Scientist: A methionine sits where one of the target's helices gives way to a loop, with a leucine beside it. The target is a DUF4332 domain-containing protein from Candidatus Woesearchaeota, and the binder is a 78-residue minibinder.

Target: MNILKINTLAEAEKAMKEIGVSTEGIEQMKKKAIHKVIKLKGLDIRAANILKQQILSIGGDLACSKKASMLKGNKTDAILMGTLKQYEQLIPKLEKQPYGLQKIKEKLKSILI

Starting binder: GGPKVDDLTPEEALEYYAPRIYAARYLYKRLKELLGGKVSDELILEIFKTNMKELLENPEELAEAEKAGEEAEEAEAQ

The predicted pose of the binder on its target:
């Protein structure tokens, strides 16, 4: 077995084409091959706890401060972890969420383009 | 997991369950204060489950949540 270094959708498509994945299979799977770790600064702790639950429900994760996990303080930096497919699935879950999550939704959309 | 109730003395049962009860009341009360009326009760429940699971896996955090819950209960009683 070999570890592949795949950082772009084009690299994912190329690797999948080389092993004979169908066009429909590539479109369905290529976003699962790209993992992005995203730093979020000064996130409202309410937003952080909502975002953590939403990304956990689809297989990603979010790291935040111990205080934010204890529901203490007002803000936390955070590290969002997931594939591009998971971020695509996250966007509709943020559609009506408050506390600045609409801005995060828009930034996630720009990463997917 | 955790001990069976019948295997505990009354004092052991208090030491095992009291932190968990106070921590759960703290988390639920705090979540309702922060998110009540703003997000669905279903989402609040899911956040509660996640945060409670993390506390149950970390004894230091569980003890801190217990203390916060005890302090909140004492303040309301006055």
């Amino acid at each position: 077995m070999n570890i592949l270094k795949i950082n772009t959708l084009a690299e994912a498509e190329k690797a999948m084409k080389e092993i004979g994945v169908s066009t429909e299979g590539i479109e369905q799977m290529k976003k699962k091959a790209i993992h992005k770790v995203i730093k979020l600064k000064g996130l409202d702790i309410r937003a952080a706890n909502i975002l953590k639950q939403q990304i956990l429900s689809i297989g990603g994760d979010l790291a935040c401060s111990k205080k934010a996990s204890m529901l203490k303080g007002n803000k936390t930096d955070a590290i969002l972890m997931g594939t591009l497919k998971q971020y695509e699935q996250l966007i509709p879950k943020l559609e009506k969420q408050p506390y600045g999550l609409q801005k995060i939704k828009e930034k996630l959309k720009s990463i997917l383009i | 997991g955790g001990p069976k109730v019948d295997d505990l003395t009354p004092e052991e049962a208090l030491e095992y369950y009291a932190p968990r009860i106070y921590a759960a009341r703290y988390l639920y009360k705090r979540l309702k204060e922060l998110l009540g009326g703003k997000v669905s009760d279903e989402l609040i429940l899911e956040i509660f489950k996640t945060n409670m699971k993390e506390l149950l896996e970390n004894p230091e955090e569980l003890a801190e949540a217990e203390k916060a819950g005890e302090e909140a209960e004492e303040a309301e009683a006055q």

Colleague: That is the target's Met70, next to Leu71. The binder's helix 2 runs past them toward target Arg46 and Tyr99, helix 3 covers target Ile50 and Gln53, and helix 4 approaches target Lys66. All structures and binding effects here are computed estimates, untested by experiment.

Scientist: Each round alters the binder's running best. What do T9S, D41E and A65I do?

Colleague: Predicted binding is unchanged, so the starting design stays. Positions 9 and 41 have no lasting target contact. Ile65 in helix 4 rests against target Met70, which alanine only grazes, but binder Tyr26 loses its hydrogen bond to that residue's backbone.

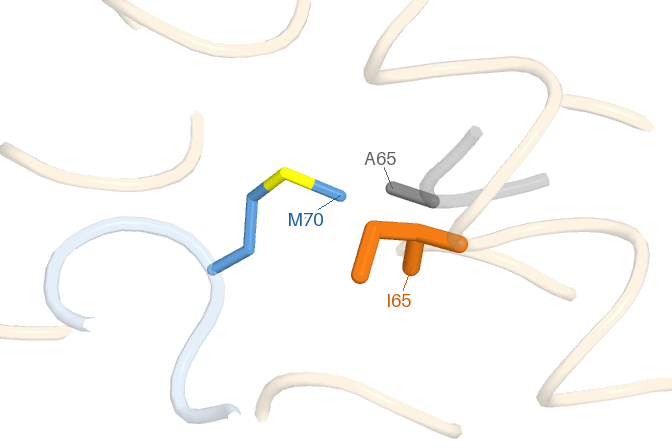
A65I beside target Met70, with the old side chain gray, the new one orange and target residues blue. Dashes in these pictures mark polar contacts in a single prediction; the discussion ignores those that don't recur across predictions.

Scientist: What about L43E, N51D and E54N in helix 3?

Colleague: That variant ranks far lower, with no reliable pose. In the running best, Leu43 covers target Ile50 and Gln53, Asn51 hydrogen-bonds to target Asn49, and Glu54 pairs with target Lys52. Putting charge against Ile50 or removing the salt bridge could each be costly.

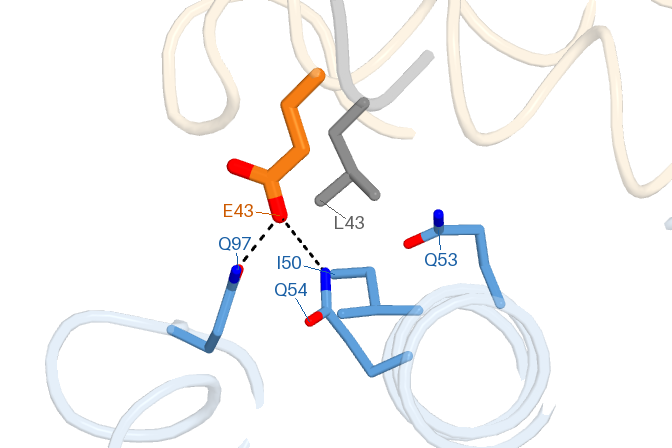
L43E with target Ile50, Gln53, Gln54 and Gln97.

Scientist: And L35M in helix 2?

Colleague: Predicted binding is stronger, and Met35 is carried forward. Leucine lies against target Arg46 and Tyr99, whereas methionine touches Arg46 and Ile50. Its longer, flexible chain probably reaches that hydrophobic surface more easily.

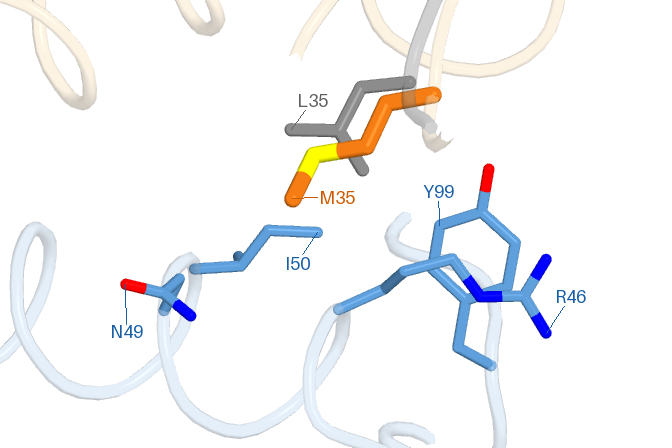
L35M with target Arg46, Asn49, Ile50 and Tyr99.

Scientist: How do E46F, I47L and A65G fare?

Colleague: They score far below the running best and give no dependable pose. Binder Glu46 and Ile47 in helix 3 normally meet target Gln53, with Ile47 also covering Asn49 and Ile50. Reshaping them may spoil the fit, or glycine may loosen helix 4.

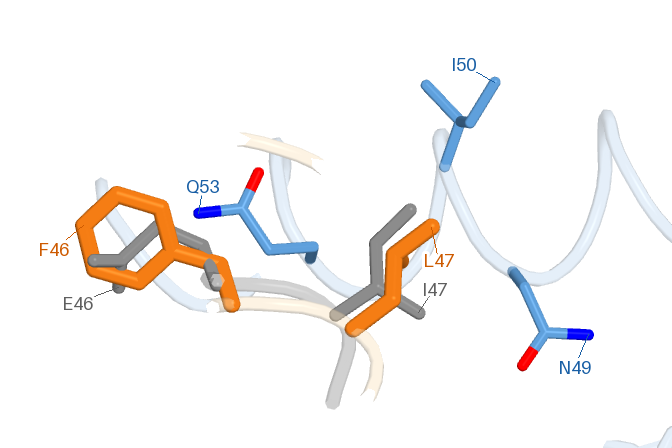
I47L and E46F with target Asn49, Ile50 and Gln53.

Scientist: What does E61F do in helix 4?

Colleague: It is predicted to be neutral and is not kept. Glutamate only brushes target Lys66 and Met70, while the ring settles on Met70. The binder's Glu54 salt bridge and Tyr26 hydrogen bond disappear, perhaps cancelling that gain.

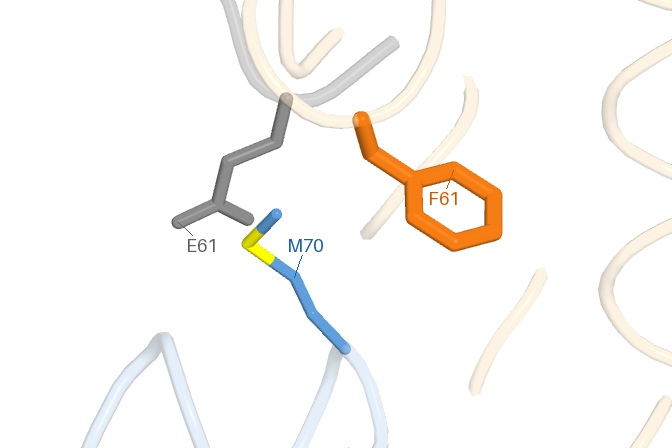
E61F near target Met70, with the old binder overlaid on the new pose.

Scientist: And E15K, E61F and A65Q together?

Colleague: This ranks higher and becomes the running best. Phe61 again meets target Met70, while Gln65 gives up alanine's contact there and Lys15 in helix 1 stays clear of the target. Binder Asn51 gains a hydrogen bond to the backbone of target Ser69, and binder Leu55 contacts Ser69 and Met70. No single replacement can take the credit.

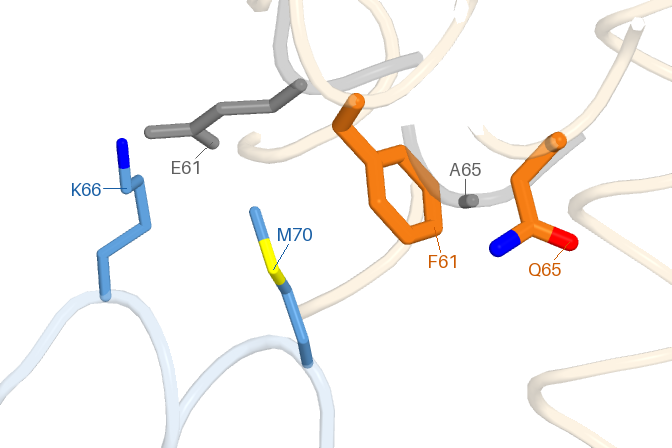
E61F and A65Q with target Lys66 and Met70.

Scientist: What happens with I21Y, M35L and F61D?

Colleague: Predicted binding is reduced. Leu35 exchanges target Ile50 for Tyr99, and Asp61 trades packing on target Met70 for a salt bridge with Lys66. Tyr21, in a loop, has no lasting contact. The lost hydrophobic packing may outweigh the new charge pair.

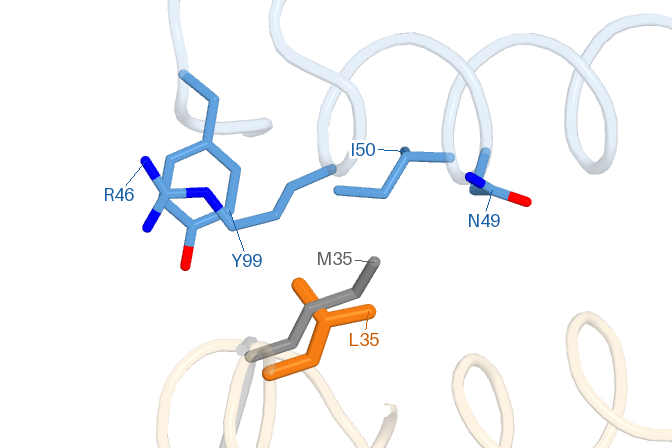
M35L with target Arg46, Asn49, Ile50 and Tyr99.

Scientist: And M35L with L55Y and G69A?

Colleague: It scores below the running best. Tyr55 in helix 3 keeps leucine's contacts and hydrogen-bonds to the backbone of target Ser69, but binder Asn51 loses its bond there. Binder Ala69 is off the interface. Leu35 again misses target Ile50, a plausible contributor.

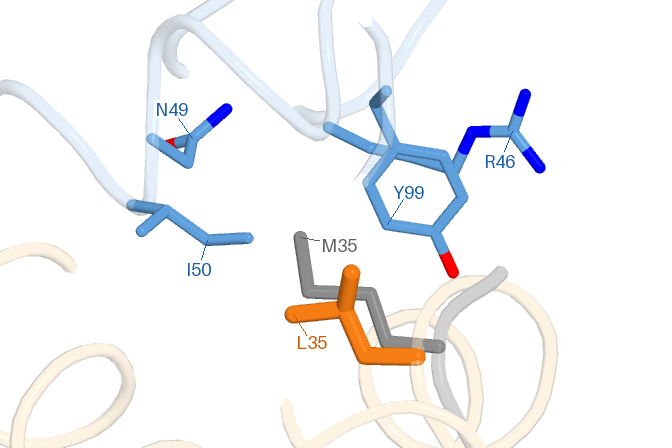
M35L beside target Arg46, Asn49, Ile50 and Tyr99.

Scientist: What of Y26R, L34V and M35A in helix 2?

Colleague: Predicted binding is much weaker. Arg26 lacks tyrosine's hydrogen bond to the target's Met70 backbone, Val34 no longer reaches target Leu71, and Ala35 leaves target Arg46 and Ile50. The smaller side chains at 34 and 35 probably leave this face underfilled.

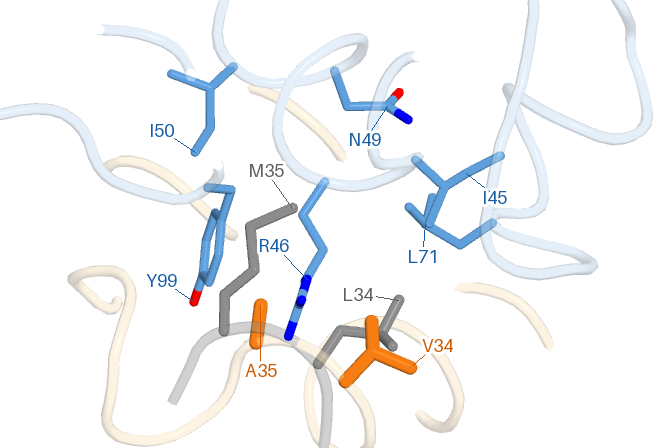
L34V and M35A with target Arg46, Ile50, Leu71 and Tyr99.

Scientist: How about L31D, N58S and E60F?

Colleague: They are predicted to be strongly deleterious, and no trustworthy pose emerges. Leu31 in helix 2 ordinarily lies against target Leu71, a poor partner for aspartate. Phe60 in helix 4 also removes the charge that pairs with target Lys66, while Asn58, in a loop, has little contact to lose.

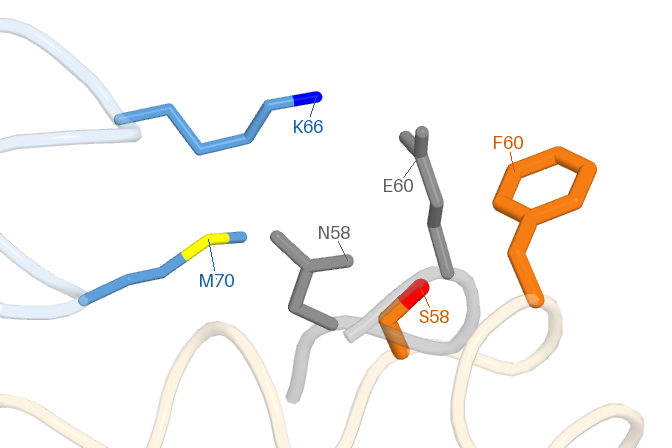
E60F and N58S near target Lys66 and Met70, with the variant overlaid on the earlier pose.

Scientist: What does L27K do in helix 2?

Colleague: Predicted binding is improved, so Lys27 joins the running best. Like leucine, it touches target Leu71, and it adds a hydrogen bond to the backbone of target Ser69. A long carbon chain with a polar tip seems to suit this spot, although binder Tyr26 and Asn51 lose their bonds to the target's backbone.

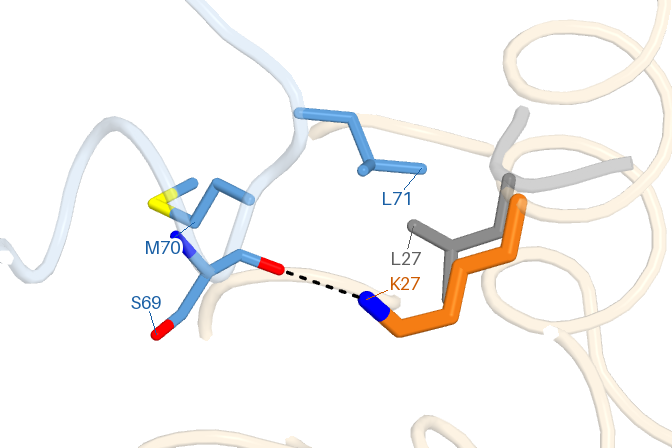
L27K with target Ser69, Met70 and Leu71.

Scientist: And L31Y, L34E and M35F?

Colleague: The variant ranks far lower. Tyr31 bonds to the backbone of target Ser69, Glu34 moves from target Arg46 to Leu71 and Tyr99, and Phe35 adds Leu71 and Tyr99 to methionine's contacts. Binder Lys27, however, loses its hold on Ser69 and Leu71. Crowding, or a charge beside Leu71, may be responsible.

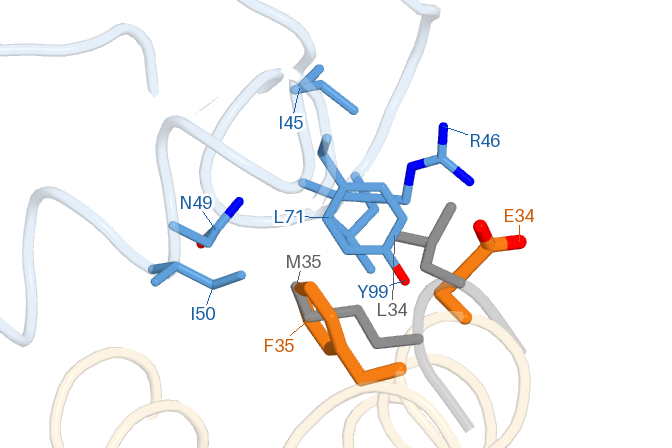
M35F and L34E with target Arg46, Ile50, Leu71 and Tyr99.

Scientist: What about I47W alone?

Colleague: Predicted binding is greatly reduced. Tryptophan keeps target Ile50 and Gln53 but loses Asn49, and the binder's loop residues Lys38 and Val39 lose contacts with target Tyr99 and Pro98, respectively. The large ring probably shifts how the binder sits.

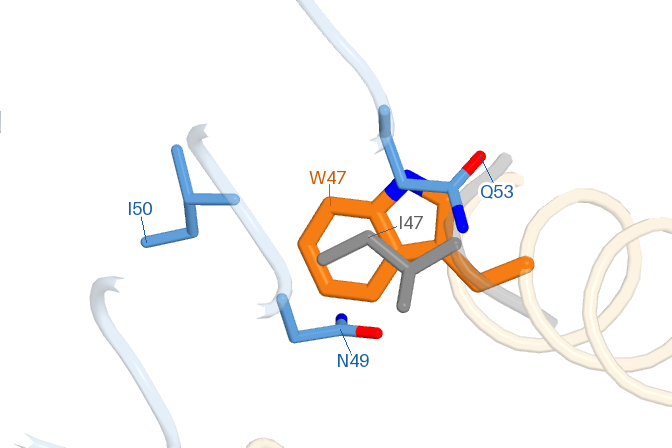
I47W with target Asn49, Ile50 and Gln53.

Scientist: And Q65L?

Colleague: It scores far below the running best. In this background both glutamine and leucine touch target Met70, and binder Phe61 loses its contact with target Ser69. So small a change does not explain the drop.

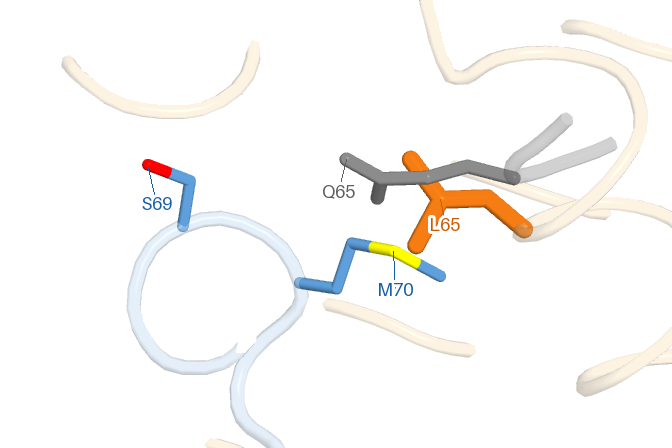
Q65L with target Ser69 and Met70.

Scientist: How do Y17F, I21H and K27L fare?

Colleague: Predicted binding is stronger, and all three are carried forward. Phe17 in helix 1 and His21 have no lasting target contact. Leu27 gives up target Ser69 and Leu71 for Met70, while binder Tyr26 settles against target Met70 and Lys72. Since lysine ranks above leucine in the earlier background, the other replacements may act indirectly, but their effects are not separated.

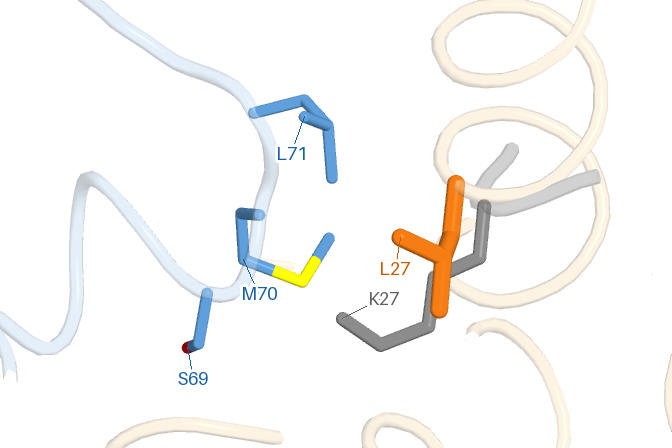
K27L with target Ser69, Met70 and Leu71.

Scientist: What does M35L do by itself?

Colleague: It is predicted to be deleterious. Both side chains touch target Arg46 and Tyr99, but only methionine reaches Ile50. This isolated replacement supports the idea that the extra reach matters.

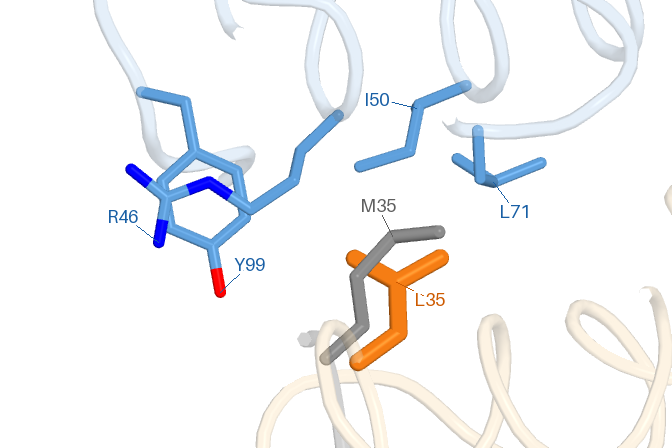
M35L with target Arg46, Ile50, Leu71 and Tyr99.

Scientist: And M35L with F61E and Q65L?

Colleague: That ranks lower. Leu35 loses target Ile50, and Leu65 cannot make the hydrogen bond that glutamine now forms with target Lys72. Glu61 keeps the ring's contacts with target Lys66 and Met70, but binder Tyr26 and Leu27 leave Met70. Any of these losses could contribute.

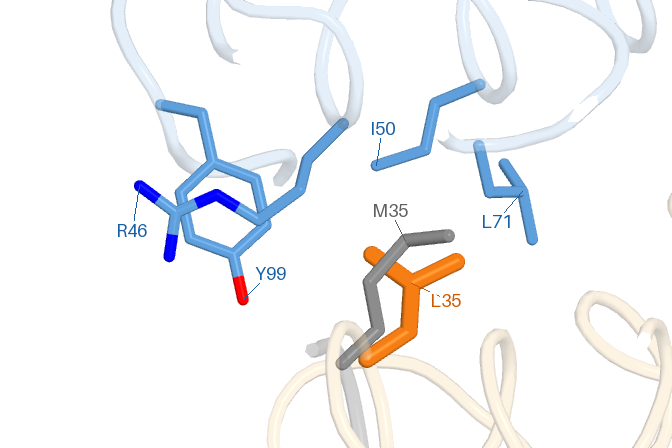
M35L beside target Arg46, Ile50, Leu71 and Tyr99.

Scientist: What about L43A, T50A and L55Q in helix 3?

Colleague: Predicted binding is weaker. Ala43 no longer reaches target Ile50 or Gln53, and Gln55 leaves target Met70. Ala50 loses threonine's hydrogen bond to target Gln53 and its contact with Leu56. The helix probably covers too little hydrophobic surface.

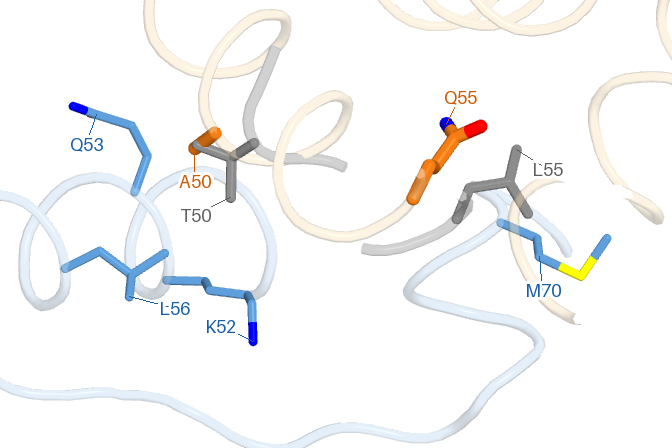
T50A and L55Q with target Lys52, Gln53, Leu56 and Met70.

Scientist: And F61K?

Colleague: It scores level with the running best, which stays. Lysine keeps contact with target Lys66 and exchanges packing on Met70 for a hydrogen bond to target Ser69. The position appears to tolerate quite different chemistry.

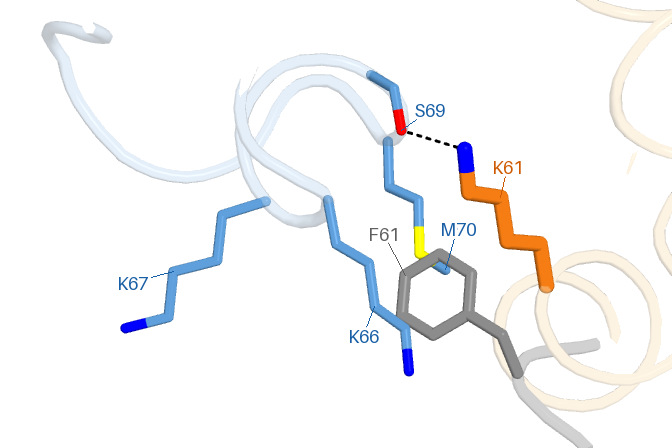
F61K with target Lys66, Lys67, Ser69 and Met70.

Scientist: Which design is best overall?

Colleague: The one from the round with Y17F, I21H and K27L. It ranks far higher than the start, has a confidently predicted interface, and differs by E15K, Y17F, I21H, L35M, E61F and A65Q.

Final binder: GGPKVDDLTPEEALKYFAPRHYAARYLYKRLKELMGGKVSDELILEIFKTNMKELLENPEFLAEQEKAGEEAEEAEAQ

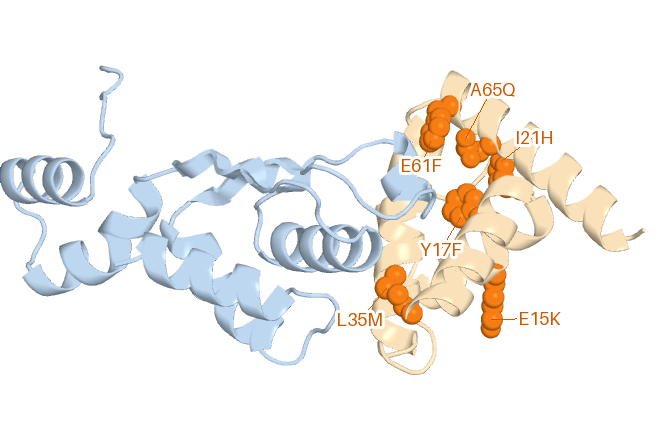
The final complex, with the target pale blue, the binder pale orange and side chains that differ from the start as orange spheres.

Scientist: So what does this target want from a binder?

Colleague: The predictions favor hydrophobic cover over target Ile50, Met70 and Leu71. The clearest preferences on the binder come from single replacements: methionine over leucine at 35, isoleucine over tryptophan at 47, and glutamine over leucine at 65. Grouped replacements suggest keeping leucines at 31, 34, 43 and 55, along with Tyr26. They also suggest keeping Thr50, Asn51 and Glu54 as polar partners for target Gln53, Asn49 and Lys52, respectively.

Position 27 takes leucine or lysine, depending on its background, and 61 is permissive. The predictions argue against shrinking the central side chains, crowding them with large rings, or placing acidic groups against the target's hydrophobic residues.